# Side-chain requirements for a minibinder against a ferredoxin

The target, a ferredoxin from the Terrabacteria group, posed a problem of mixed chemistry. Much of the site consisted of cysteine-rich loops in which nonpolar side chains lay beside exposed backbone, with charged residues nearby. A binder had to cover the nonpolar surface while offering partners to the polar groups it shielded from water. All structures and binding changes described here were computational predictions, not experimental observations.

Target sequence: MKKRKKQVAVVHCYGASHLENGSLACRYGCKQCGLCEAACRLQAISFPENRGAALVSRELCVGCGLCVKACPQNLIRLEPAENTIQPLCSNQEAGKDARKECDTSCIGCGICEKNCPSDAIHIIDCCAVIDPGKCIACGMCAVKCPRGVIRDANGIITAV

Starting minibinder, 82 residues: QSLFEYIKDEYISKGYSSYLYIDDDYYVLFFIIDDDDDDDDEYYGVSFLFKKINGKPVLLSERESRIEKKNLHNIKKMIKLN

The predicted pose of the binder on its target:
Amino acid sequence: MKKRKKQVAVVHCYGASHLENGSLACRYGCKQCGLCEAACRLQAISFPENRGAALVSRELCVGCGLCVKACPQNLIRLEPAENTIQPLCSNQEAGKDARKECDTSCIGCGICEKNCPSDAIHIIDCCAVIDPGKCIACGMCAVKCPRGVIRDANGIITAV
Amino acid sequence: QSLFEYIKDEYISKGYSSYLYIDDDYYVLFFIIDDDDDDDDEYYGVSFLFKKINGKPVLLSERESRIEKKNLHNIKKMIKLN
Repeated sequence: MKKRKKQVAVVHCYGASHLENGSLACRYGCKQCGLCEAACRLQAISFPENRGAALVSRELCVGCGLCVKACPQNLIRLEPAENTIQPLCSNQEAGKDARKECDTSCIGCGICEKNCPSDAIHIIDCCAVIDPGKCIACGMCAVKCPRGVIRDANGIITAV
Repeated sequence: QSLFEYIKDEYISKGYSSYLYIDDDYYVLFFIIDDDDDDDDEYYGVSFLFKKINGKPVLLSERESRIEKKNLHNIKKMIKLN
């Protein structure tokens, strides 16, 4: 089967505000409360040391949505499993304020929007959001993001 | 087999609808692949992202996607090759 309809949960915050000093203030980001991890029956959610926010294992996740409901920050959405390139921020403040709060916050600059070949990514409430029904998963937004907000879960790799 | 021969043999020669997006530093090559299940609301596609290095395309990414058929007109920034 070369076509998949599976969804996986994605946490739309990298958690960089927690990494360097653990002191940058972002009221929209992951609070490391663990409620998503506790809700997951497959133990797919962890808090790795090299990431300040919860991370969902795409291998273990079955897309049940329990963590989506559990997150008090509303950071978790179900995304198509094949769409591994996602913006990892949910900050809704204007760019000057968002920049001060997190090293990898979205500042609403619109570069990803202007360069999207399929018109799938837009700035909504000061933050980049991808429409999965329009996204061709090309990675243009990731290579163009000046703040490293848009990341690929598998890395950008050659197909050979 | 070179990358270009692979893409030619697996995608171009098979006649899939193909699209190209070009900017100063990157190419995106996108193919629509026929879907053989009962879900007629989506196309299955494969996109290739290349970076221009020393005048030559270097492949960065090959990714599958599904796009809703009603949204196909939204790829208007791309050039249809066939």

The starting design met the target with four strands and several loop residues. Binder Y21, Y26, V28 and L49 gathered around target M140, while binder F30, S65, I67 and M78 lay against target I136. Binder D23, R63 and R66 formed salt bridges with target K144, D152 and E82, respectively.

Each candidate was built from, and compared with, the best design at that point, termed the baseline. Residues below belong to the binder unless identified as the target's.

## 1. D37N+K77P

D37N+K77P left predicted binding essentially unchanged, and the starting design remained the baseline. Loop residue K77 had hydrogen-bonded to the backbone of target K114 and C116. Proline, which has no donor, rested against target P117 instead, possibly compensating with nonpolar contact. N37 lost a marginal contact with target K3, and the R66 salt bridge and I67 packing also disappeared.

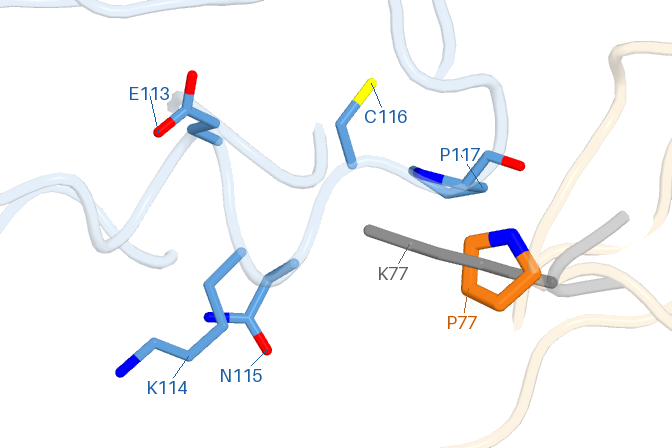
K77P beside target K114, C116 and P117, with the old side chain in gray, the new one in orange and target residues in blue. Only one of the repeated predictions is pictured each time, with dashes for its possible hydrogen bonds; the text counts only contacts that most of the models share.

## 2. D38Y+N74S

D38Y+N74S was predicted to bind more tightly and became the baseline. The shorter serine at loop position 74 kept the contact with target K134 and added a hydrogen bond to the backbone of target S118. Y38, in another loop, only grazed target K2, where aspartate had made no lasting contact. The hydrogen bond offered a plausible explanation, although neither substitution was tested alone.

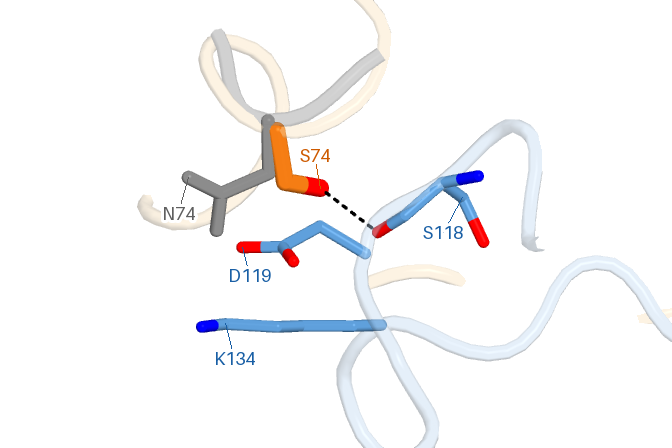
N74S with target S118, D119 and K134.

## 3. L49Q+L60F

The calculation strongly disfavored L49Q+L60F. On strand 3, L49 had covered target G139 and M140, whereas glutamine lay against target I156. On strand 4, F60 pressed against target N154 and I156, replacing a lightly engaged leucine. The binder shifted, losing contacts from Y26, S47 and R63 to target K144, C138 and T84, respectively. Added polarity at 49, added bulk at 60, or both may have displaced the sheet.

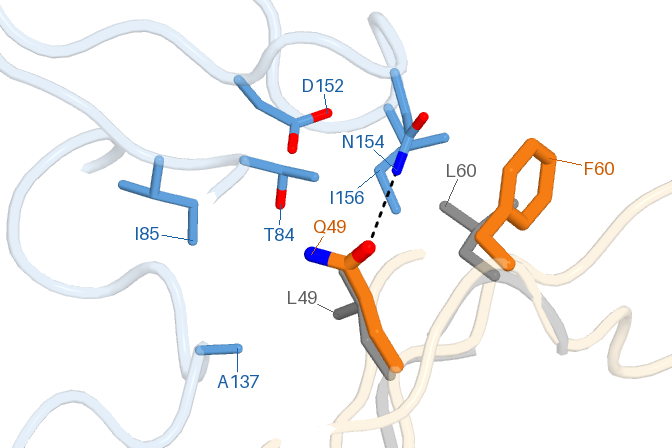
L49Q+L60F near target N154 and I156, with the old binder superimposed on the new pose.

## 4. L49W+R66K

L49W+R66K came out far behind in the prediction. The candidate could not be placed reliably on the target, so its contacts were unknown. In the baseline, R66 on strand 4 had both hydrogen-bonded to the backbone of target R4 and paired with target E82. Lysine retains the charge but has fewer donors, and tryptophan may have been too large for the space beside target G139.

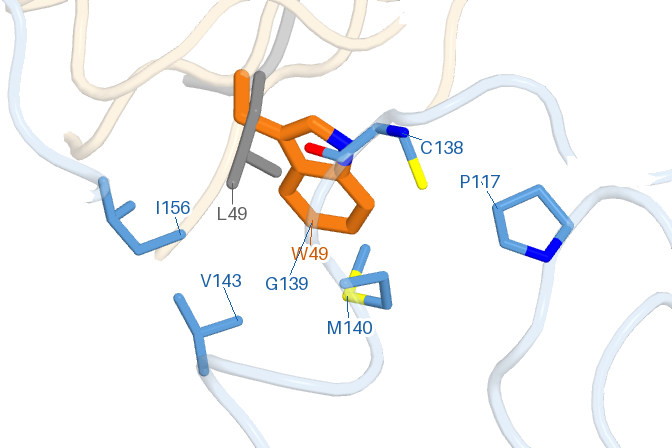
L49W overlaid on the earlier design's pose, near target C138, G139 and M140.

## 5. L60N+R63F

L60N+R63F was predicted to weaken binding. R63 on strand 4 had supplied a hydrogen bond to target T84 and a salt bridge to target D152. Phenylalanine contacted target I85, A137, D152 and I157 but could form neither bond, probably leaving the carboxylate poorly compensated. N60 remained peripheral, and Y21 lost contact with target M140.

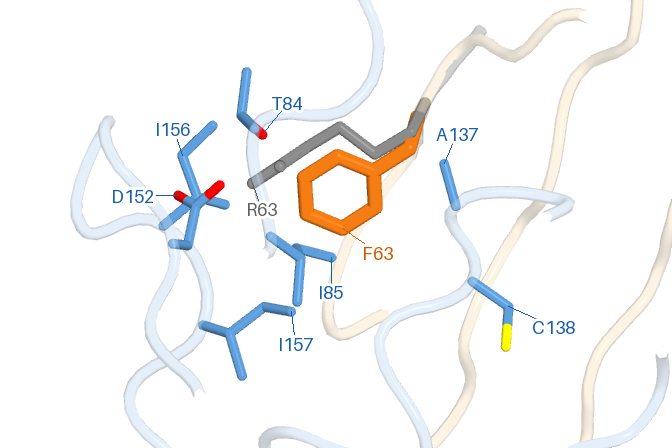
R63F among target T84, I85, A137, D152 and I157.

## 6. D36E+E64A

With D36E+E64A, the prediction hardly moved and the baseline was kept. Neither acid at loop position 36 engaged the target steadily. On strand 4, alanine skimmed target E82 and A137 just as E64 had, suggesting that this carboxylate contributed little.

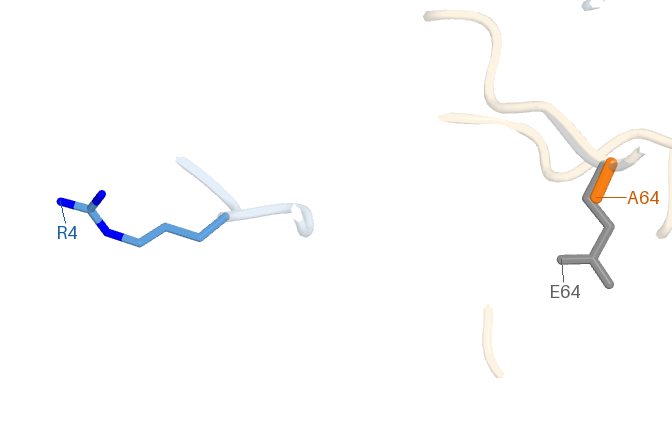
E64A and target R4.

## 7. S65G+S74F

S65G+S74F was expected to be a much weaker binder. S65 on strand 4 had rested on target I136 and hydrogen-bonded to its backbone; glycine retained only faint contact and may also have loosened the strand. F74 lay against target D119 and K134 but gave up the bond to target S118. Two hydroxyl groups were thus removed together, and a new contact between L49 and target V143 did not make up the difference.

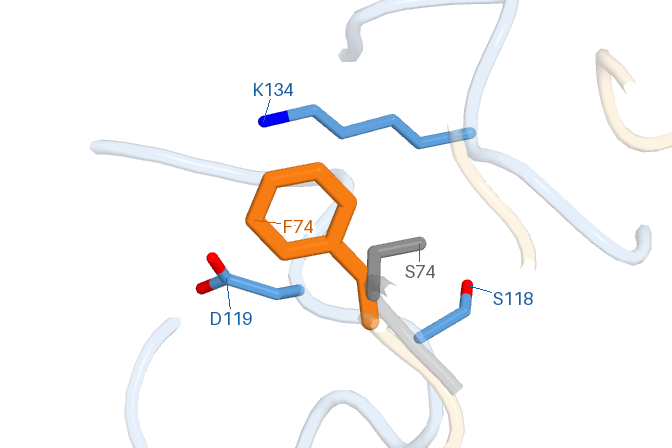
S74F alongside target S118, D119 and K134.

## 8. D37N+D39E

D37N+D39E came out level in the prediction and was not adopted. Both loop positions only brushed the target's lysine-rich N-terminus, before and after substitution. Y38 gained contact with target K3, without evident benefit.

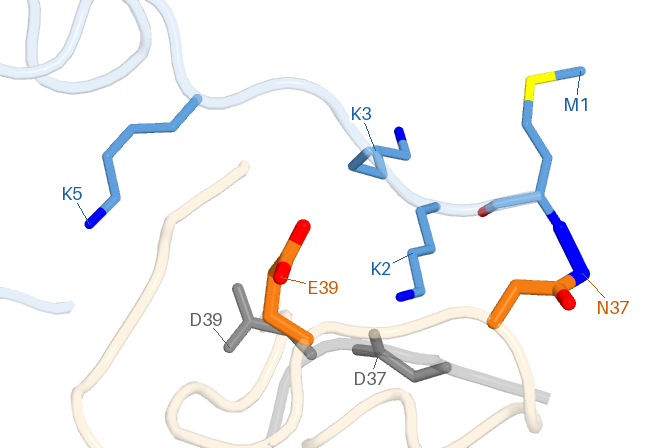
D37N+D39E near target M1, K2, K3 and K5.

## 9. D23V+S74F

The calculation showed no clear preference for D23V+S74F, so the baseline stood. In its loop, V23 traded the salt bridge to target K144 for packing against target N115 and M140, while D24 took over the bridge and Y21 bonded to the backbone of target N115. F74 again lacked the serine's hydrogen bond, but now covered target P117, S118 and I136, contacts that I75 and M78 lost. This tolerance pointed toward S65G as the liability in candidate 7, although gains around V23 could have masked a cost of F74.

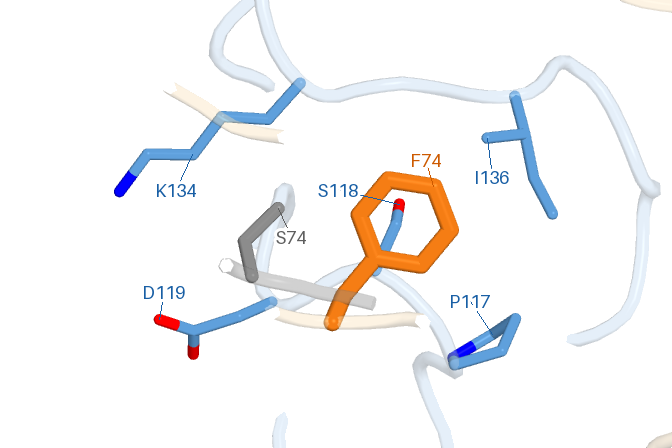
S74F with target P117, S118 and I136.

## 10. L49N+S61F

L49N+S61F was predicted to bind more weakly. N49 exchanged leucine's cover of target G139 and M140 for a hydrogen bond to the backbone of target C138. On strand 4, F61 reached target I85, C138, G139 and I157, where serine had scarcely engaged. These additions may not have repaid the cost of removing water from an amide at position 49.

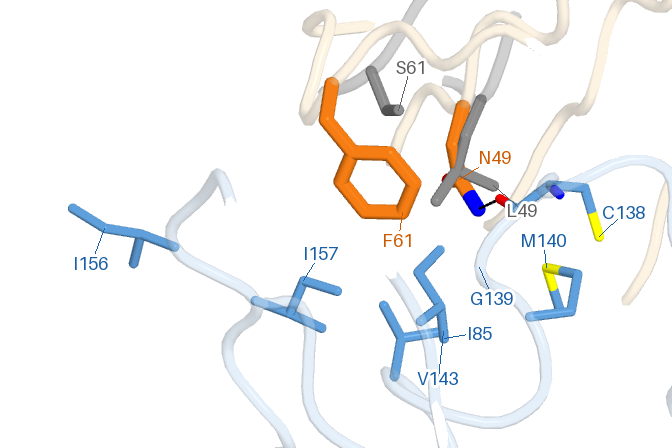
L49N+S61F among target I85, C138, G139, M140 and I157.

## 11. L49W+L60S

L49W+L60S was heavily disfavored by the calculation. Tryptophan contacted target C138 and M140 and bonded to the former's backbone, but no longer lay on target G139. S60 stayed at the fringe of target I156, and R63 gained contact with target I157. The contacts did not readily explain so large a loss.

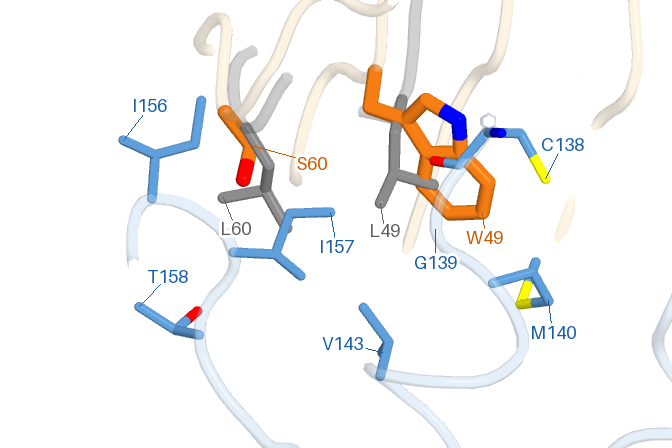
L49W+L60S beside target C138, G139, M140 and I156.

## 12. L49H+L60F

Much weaker binding was predicted for L49H+L60F. No dependable arrangement of the complex emerged, so new contacts could not be assigned. As in candidate 3, a polar residue at 49 accompanied an aromatic ring at 60, consistent with a preference for leucine at one or both positions.

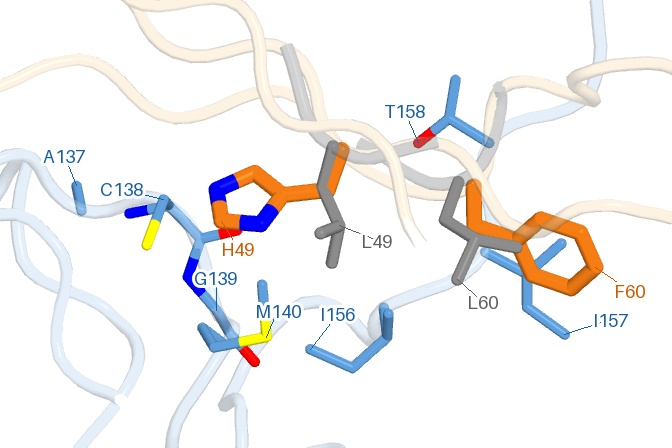
L49H+L60F placed on the earlier design's pose, near target G139, M140 and I156.

## 13. F30V+N71H

F30V+N71H came out behind in the prediction. On strand 2, the smaller valine hardly reached target I136, which phenylalanine had covered. In the loop, H71 remained against target G133 and K134 but lost asparagine's hydrogen bond to the glycine backbone. S74, I75 and M78 each lost a contact too, suggesting that this loop was less well seated.

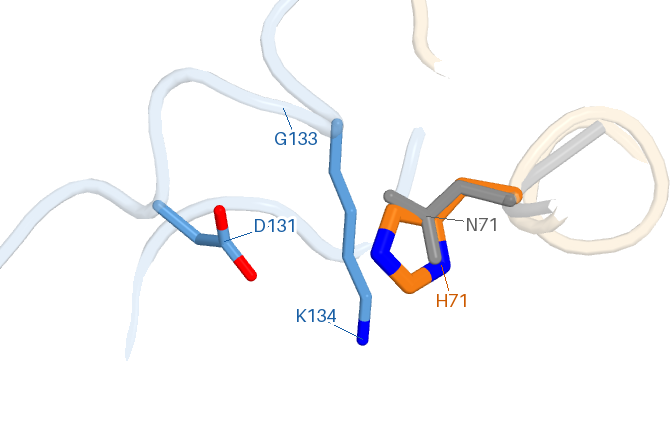
N71H with target D131, G133 and K134.

## 14. F30I+R66M

F30I+R66M was predicted to weaken binding substantially. Isoleucine preserved contact with target I136, but neutral methionine could replace neither arginine's salt bridge to target E82 nor its bond to the backbone of target R4. The hydrogen bonds from S65 and S74 also disappeared. Removal of arginine was a plausible cause, though a contribution from F30I could not be excluded.

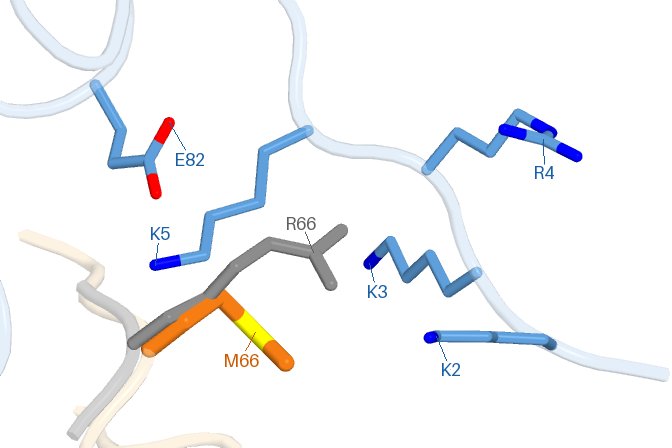
R66M near target K3, R4, K5 and E82.

## 15. S17Q+I75L

S17Q+I75L was favored by the calculation and became the baseline. Loop position 17 made no persistent target contact with either side chain, and L75 lay against target S118 as isoleucine had. The contacts therefore left the gain unexplained.

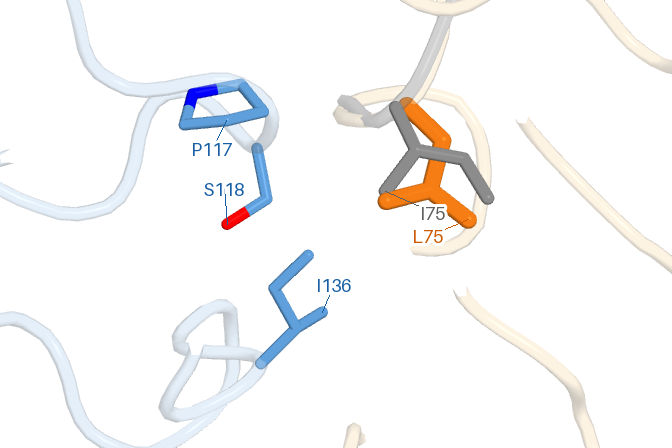
I75L beside target P117, S118 and I136.

## 16. D23S+E62R

D23S+E62R was expected to bind about as well as the baseline and was not carried forward. S23 replaced the salt bridge with hydrogen bonds to target N115 and K144 and contact with target M140, apparently an even exchange. Position 62 on strand 4 stayed out of the interface despite its charge reversal.

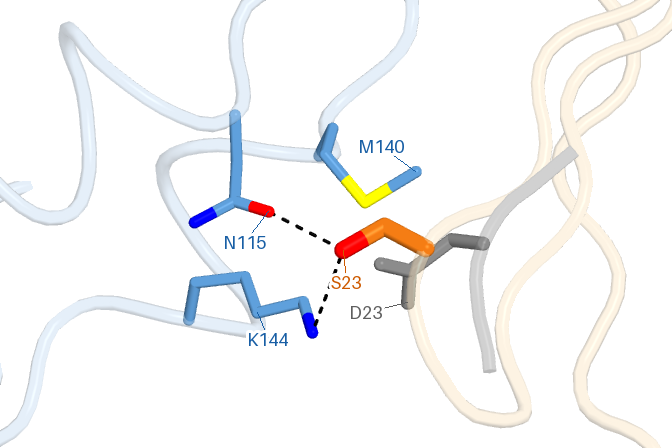
D23S with target N115, M140 and K144.

## 17. S47G+L60I

S47G+L60I made little difference to predicted binding, and the baseline was retained. Glycine on strand 3 gave up serine's bonds to the backbone of target I136 and A137 and its contact with target C138. I60 remained peripheral, and L49 lost contact with target G139. New salt bridges, from D37 to target K2 and from E64 to target K3, may have offset these losses.

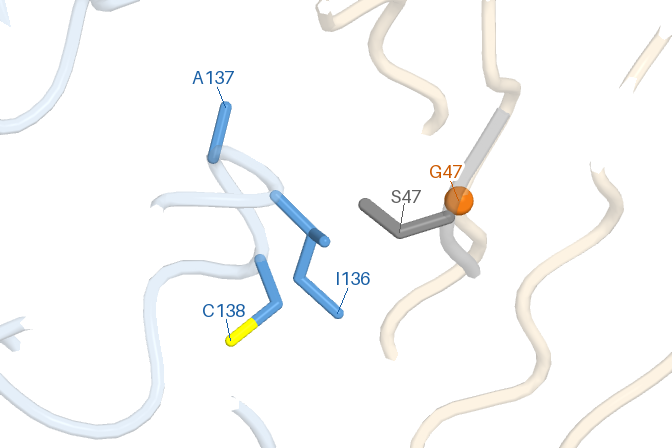
S47G near target I136, A137 and C138.

## The final design and the preferences of the site

The best design was candidate 15, which carried S17Q+D38Y+N74S+I75L. It was predicted to bind more tightly than the starting design, and its interface was modelled with confidence.

Final sequence: QSLFEYIKDEYISKGYQSYLYIDDDYYVLFFIIDDDDYDDDEYYGVSFLFKKINGKPVLLSERESRIEKKNLHSLKKMIKLN

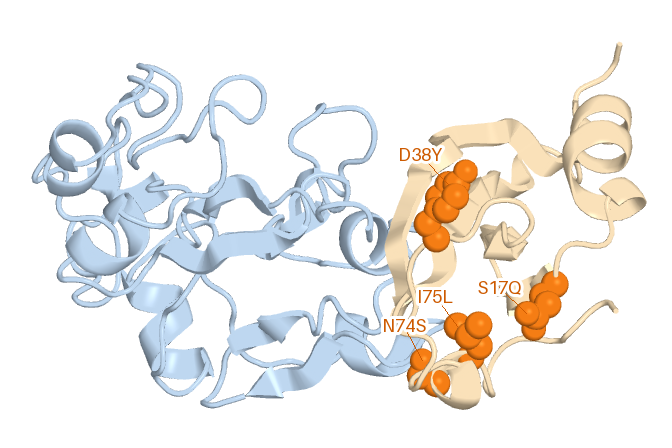
The final complex, with the target in pale blue, the binder in pale orange and side chains that differ from the start as orange spheres.

The predictions favored a nonpolar center, with Y21 and Y26 against target M140, V28 and L49 over target C138 and G139, and F30 and M78 on target I136. Because substitutions came in pairs, preferences at single positions remained inferences. Leucine appeared to suit position 49, where every polar or aromatic replacement accompanied a loss. Phenylalanine appeared preferable to smaller branched residues at 30, and at 60 only the candidate with isoleucine matched leucine.

Around this center, the predictions favored arginines at 63 and 66, facing target D152 and E82, and compact hydrogen-bonding side chains directed at the target's backbone: S65, N71 and, less strictly, S74, with leucine beside it at 75. Positions 23, 47 and 77 tolerated change when other contacts formed, as did the peripheral acids tested. The changes to avoid, on these calculations, were polarity or bulk at 49, smaller residues at 30, nonpolar replacements for either arginine, and loss of the hydrogen bonds from 65 and 71.